Student: The target is a bacterial RNA-binding S4 domain-containing protein, with this sequence: MEIKLRDEYIKLGQALKAANLVDSGVMAKLVIQDGMVTVNGEVEYQRGKKLVDGDIVSLEGEIIKIVK

The starting binder is: GLGNPEYIEEFEKYASKKSLEYFRLINEVLMEANSIEEAIKLLRERMSKVGKFSIVKRSENSYRATLDGHIFMISKKGHLFPVKQ

Every structure and every mutation's effect here is predicted by computation, not measured.

Should the binder variant p.Arg64Leu be considered a downgrade from the starting design?

Tutor: Yes, a large predicted downgrade. Binder Arg64, on strand 2, lies against target Glu60 and forms a salt bridge with it. Leucine offers that carboxylate neither charge nor hydrogen bonds, and the variant has no reliable placement. The starting design remains the running best.

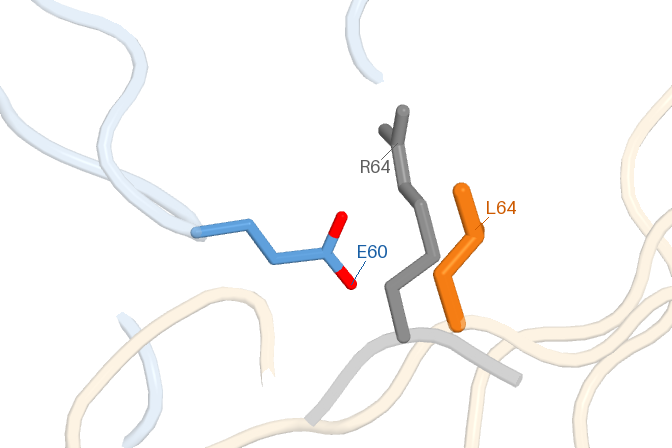
The p.Arg64Leu site beside target Glu60, with the old side chain gray, the new one orange and the target's residues blue. Dashes in these pictures mark polar contacts in a single prediction; the discussion ignores those that don't recur across predictions.

Student: Is the binder worse after p.His79Tyr than the running best is?

Tutor: Yes, it is predicted to bind worse. Binder His79, on strand 4, touches and hydrogen-bonds to target Asp34. With tyrosine the binding mode becomes uncertain, perhaps because the longer side chain cannot reproduce that geometry.

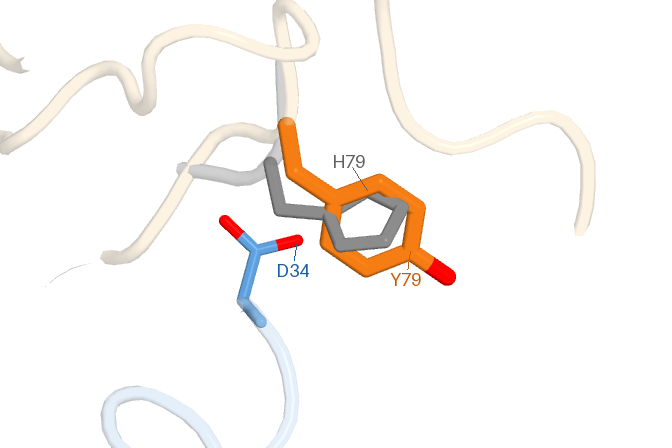
The p.His79Tyr site with target Asp34.

Student: Say what p.Arg64Gln/p.Ile74Leu does to the interaction.

Tutor: Nothing notable; the predicted interaction holds, and the running best stays. Binder Gln64 only grazes target Glu60, while position 74, on strand 3, loses its faint contact with target Met36. Binder Tyr14 gains contact with target Met27, and binder Asn61 hydrogen-bonds to target Gly35's backbone. These gains may offset losing the salt bridges of binder Arg64 and Arg58 and a hydrogen bond from binder Lys84.

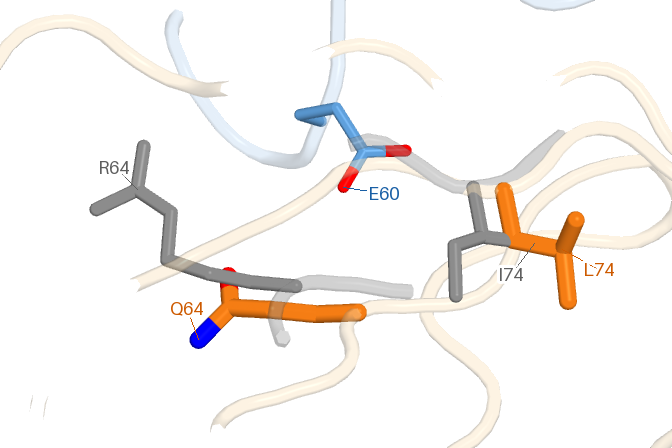
The p.Arg64Gln/p.Ile74Leu sites with target Glu60.

Student: Should p.His79Val count as a downgrade?

Tutor: Yes, a predicted downgrade. Valine still touches target Asp34 but cannot hydrogen-bond to it, and binder Arg64 loses its packing against target Glu60. Together with the tyrosine trial, this suggests position 79 needs a well-placed hydrogen bond.

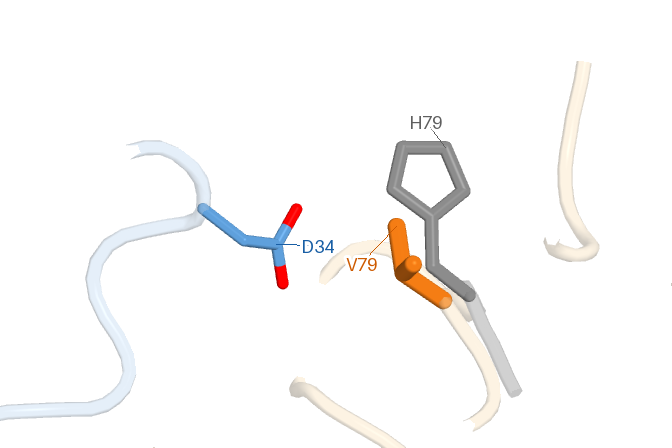
The p.His79Val site with target Asp34.

Student: Is it a worse binder after p.Phe81Lys?

Tutor: Yes, it is expected to bind far worse. Binder Phe81, on strand 4, rests on target Met27, Leu30, Val31 and Met36. Lysine brings a charge to that hydrophobic patch, probably at a high desolvation cost, and no convincing complex emerges.

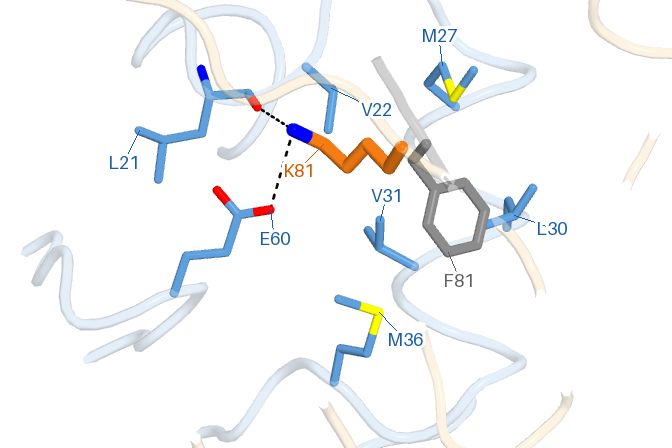
The p.Phe81Lys site among target residues including Met27, Leu30, Val31 and Met36.

Student: What does p.Arg64His do to the interaction?

Tutor: Little; the modelled interaction holds, leaving the running best unchanged. Histidine only brushes target Glu60, and binder Arg58 loses its salt bridge to target Glu62. However, binder Ser62 and Asn61 gain hydrogen bonds to target Glu60 and the Gly35 backbone, respectively. A salt bridge from position 64 appears dispensable when a polar residue stands in.

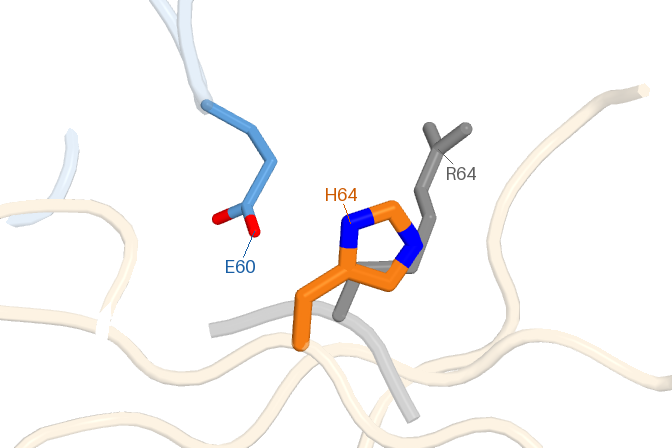
The p.Arg64His site with target Glu60.

Student: Is p.Met73Asp a downgrade from the running best?

Tutor: Yes, a severe one in the prediction. Binder Met73, on strand 3, nestles against target Met36 and Glu60. Aspartate likely sacrifices hydrophobic contact while repelling that glutamate, and the binder cannot be placed with confidence.

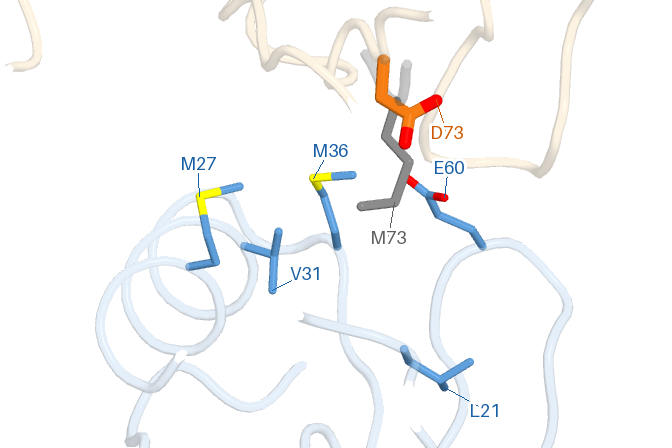
The p.Met73Asp site with target residues including Met36 and Glu60.

Student: Is the binder worse after p.Asn4Arg/p.Glu6Val?

Tutor: No, it is predicted to bind better, and both mutations enter the running best. Neither position, in the binder's N-terminal loop, steadily touches the target before or after. Elsewhere, binder Asn61 gains a hydrogen bond to target Gly35's backbone, and binder Ser62 meets target Met36. Binder Tyr7 and Glu10 release target Leu30 and Val26, respectively, and binder Arg58 loses its salt bridge. The effect may be indirect, and neither mutation can be credited alone.

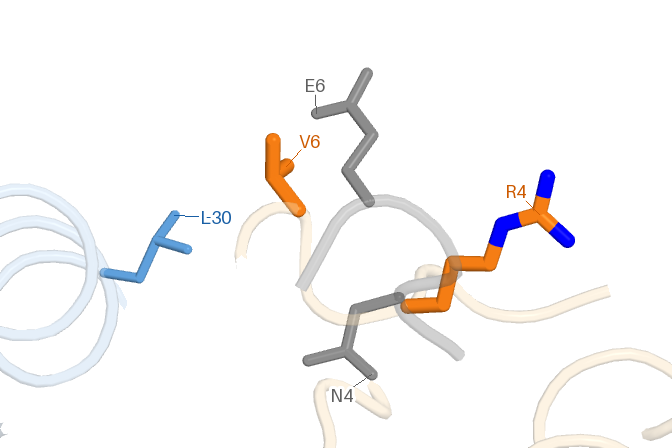
The p.Asn4Arg/p.Glu6Val sites with target Leu30, the old binder superimposed on the new pose.

Student: Say what p.Ser75His does to the interaction.

Tutor: It greatly loosens the predicted interaction. Binder Ser75, on strand 3, hydrogen-bonds to target Asp34 and fits against both it and target Met36. A histidine ring may crowd that spot, and no dependable arrangement is found.

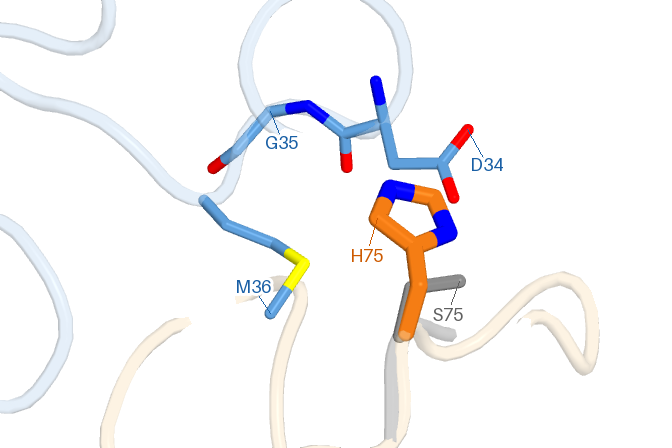
The p.Ser75His variant overlaid on the earlier pose, with target Asp34, Gly35 and Met36.

Student: Should we consider p.Asn61Lys/p.Phe81Asp a downgrade?

Tutor: Yes, a large computed downgrade. Beforehand, binder loop residue Asn61 hydrogen-bonds to target Gly35's backbone and binder Phe81 covers the hydrophobic patch. Afterward the docking is uncertain, and this trial cannot apportion the blame.

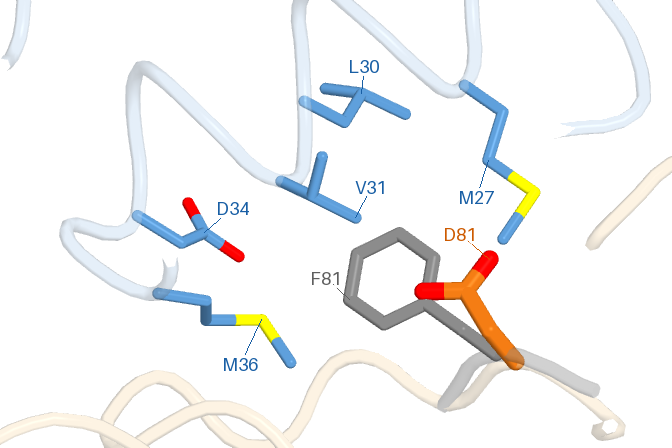
The p.Phe81Asp site of the double variant overlaid on the earlier pose, with target Met27, Leu30, Val31, Asp34 and Met36.

Student: Is the binder worse with p.Phe81Asp alone?

Tutor: Yes, it is predicted to bind far worse, again without a trustworthy placement, so this mutation suffices for the damage. Charges of both signs fare badly here, suggesting that target Met27, Leu30, Val31 and Met36 need a nonpolar partner.

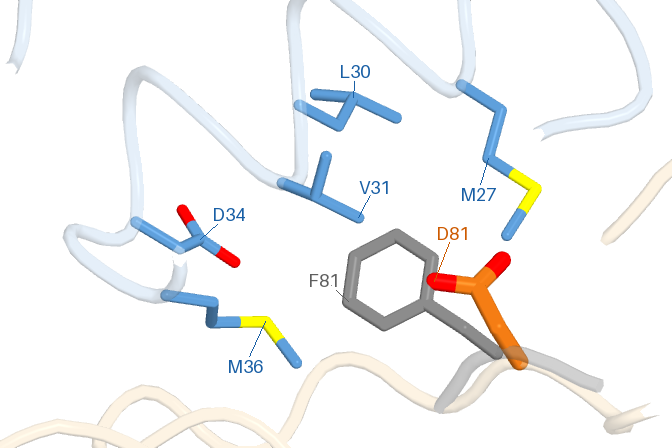
The p.Phe81Asp variant overlaid on the earlier pose, with target Met27, Leu30, Val31, Asp34 and Met36.

Student: What does p.Tyr7Leu/p.Pro82Val do to the interaction?

Tutor: It sharply loosens the modelled interaction, leaving no clear binding mode. In the running best, binder loop residue Tyr7 leans on target Val26, while binder Pro82, on strand 4, skims target Asp23 and Met27. Losing the aromatic ring, proline's backbone constraint, or both could be responsible.

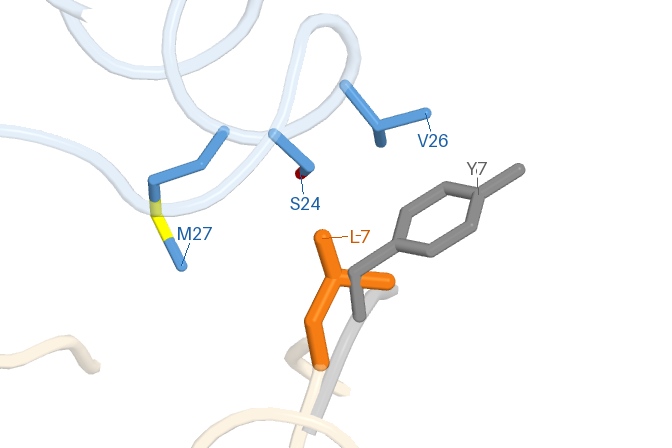
The p.Tyr7Leu site with target Ser24, Val26 and Met27.

Student: Would p.Arg64Gly be a downgrade?

Tutor: Yes, a major predicted downgrade, with no reliable complex. Binder Arg64 only grazes target Glu60 in the current running best, so contacts hardly explain it. Glycine may destabilize the strand, but leucine also fares badly, whereas glutamine and histidine are tolerated. A sizeable polar side chain seems to matter.

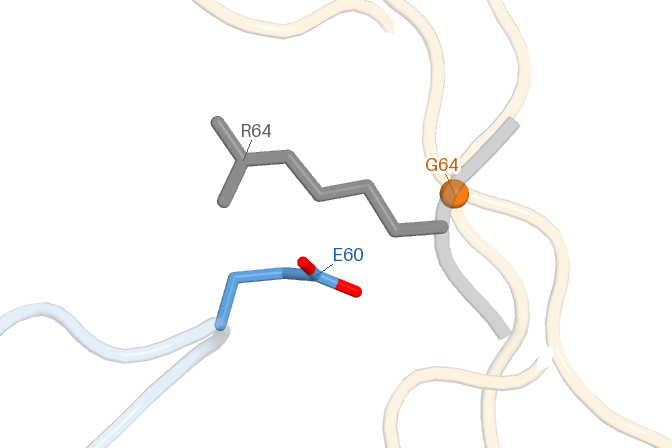
The p.Arg64Gly site with target Glu60.

Student: Does p.Ser75Asn make a worse binder?

Tutor: Yes, it is expected to bind far worse, and its placement is doubtful. Asparagine can hydrogen-bond, but like histidine it is larger than serine. The space beside target Asp34 and Met36 probably demands small size as well as polarity.

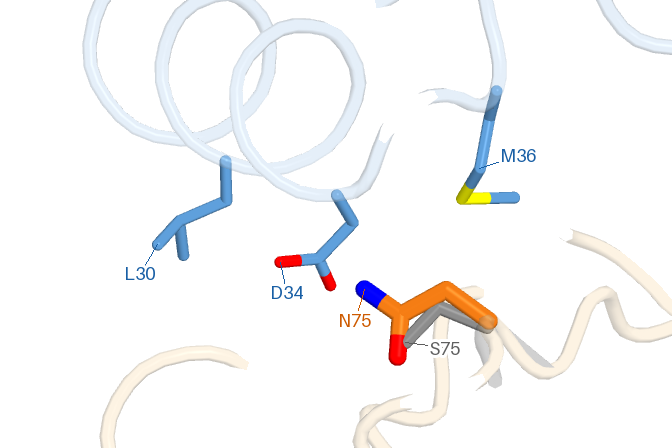
The p.Ser75Asn variant overlaid on the earlier pose, with target Leu30, Asp34 and Met36.

Student: Say what p.Leu25Lys does to the interaction.

Tutor: It tightens the predicted interaction and joins the running best. Binder position 25, on helix 2, makes no steady target contact with either side chain. Binder Glu10 regains target Val26, while binder Lys84 loses its hydrogen bond to target Asn20. Those shifts do not clearly explain the gain.

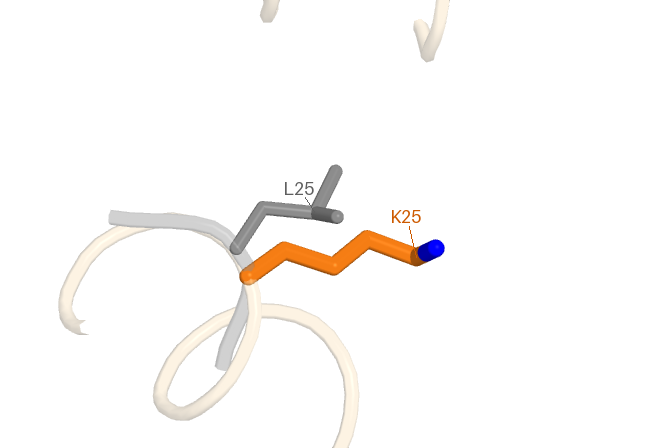
The p.Leu25Lys site, with no target residue near enough to draw.

Student: Should p.Lys76Glu be considered a downgrade?

Tutor: No, a predicted upgrade, and it is carried forward. Neither lysine nor glutamate at this binder loop position holds a lasting contact with the target, so the contacts leave the improvement unexplained.

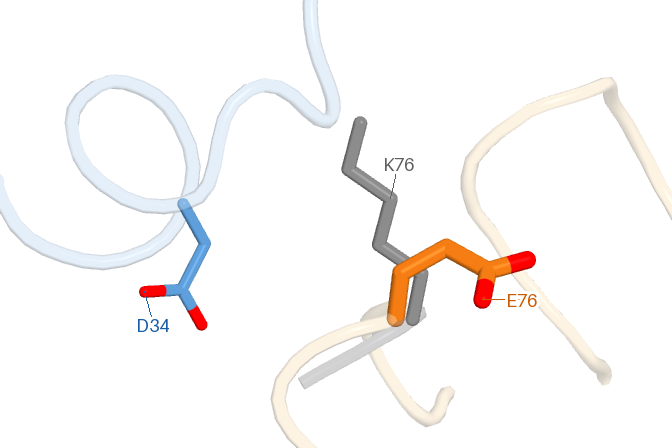
The p.Lys76Glu site with target Asp34.

Student: Is the binder worse after p.Tyr7His?

Tutor: Yes, it is computed to bind far worse. In the running best, binder Tyr7 now hydrogen-bonds to target Ser24 and lies across target Val26, Met27 and Leu30. Histidine sustains none of this, plausibly because it is shorter and more polar. Binder Glu10 also lets go of target Val26, and target Asp34 loses binder Lys77 while gaining binder Phe81.

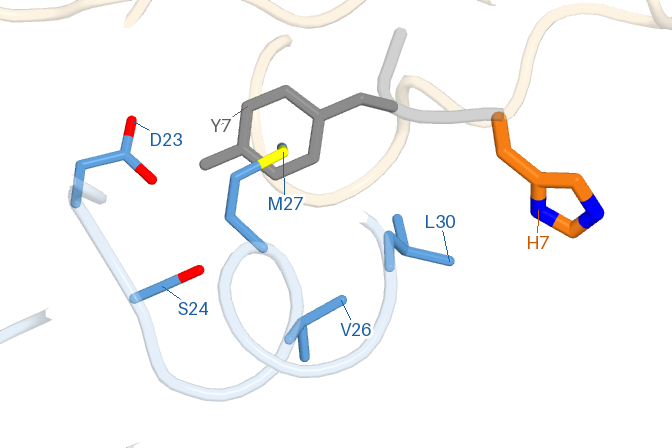
The p.Tyr7His site with target Asp23, Ser24, Val26, Met27 and Leu30.

Student: Which design is best overall?

Tutor: The one carrying p.Asn4Arg/p.Glu6Val/p.Leu25Lys/p.Lys76Glu. It is predicted to bind far better than the start, with a confidently modelled interface. Of its mutated residues, only Val6 steadily touches the target in the final complex, at target Leu30. Its sequence is: GLGRPVYIEEFEKYASKKSLEYFRKINEVLMEANSIEEAIKLLRERMSKVGKFSIVKRSENSYRATLDGHIFMISEKGHLFPVKQ

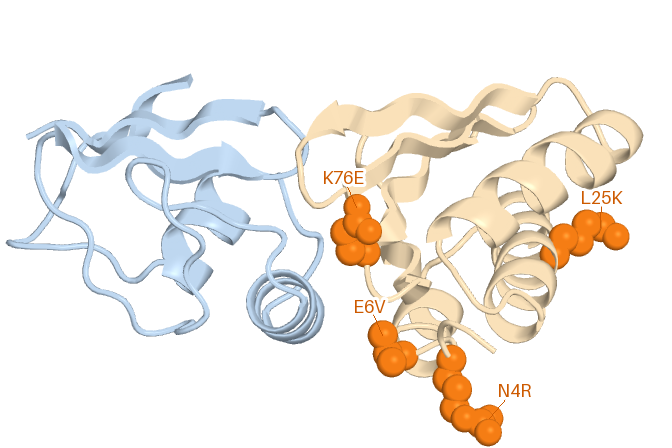
The whole final complex, with the target pale blue, the binder pale orange and side chains that differ from the start as orange spheres.

Student: What does this target want from a binder?

Tutor: The predictions favor a hydrophobic center with polar edges. Binder Phe81 covers target Met27, Leu30, Val31 and Met36, while binder Met73 meets target Met36, Leu59 and Glu60. Binder Tyr7 extends the cover to target Val26 and hydrogen-bonds to target Ser24. Target Asp34 prefers hydrogen bonds from the binder's His79 and small Ser75. Target Glu60 pairs with binder Arg58 and Arg64, though glutamine or histidine appears acceptable at 64.

On the binder, the predictions argue against charge at 81, aspartate at 73, added bulk at 75, tyrosine or valine at 79, leucine or glycine at 64, and histidine at 7. They favor preserving these contacts and exploring positions outside the interface's center.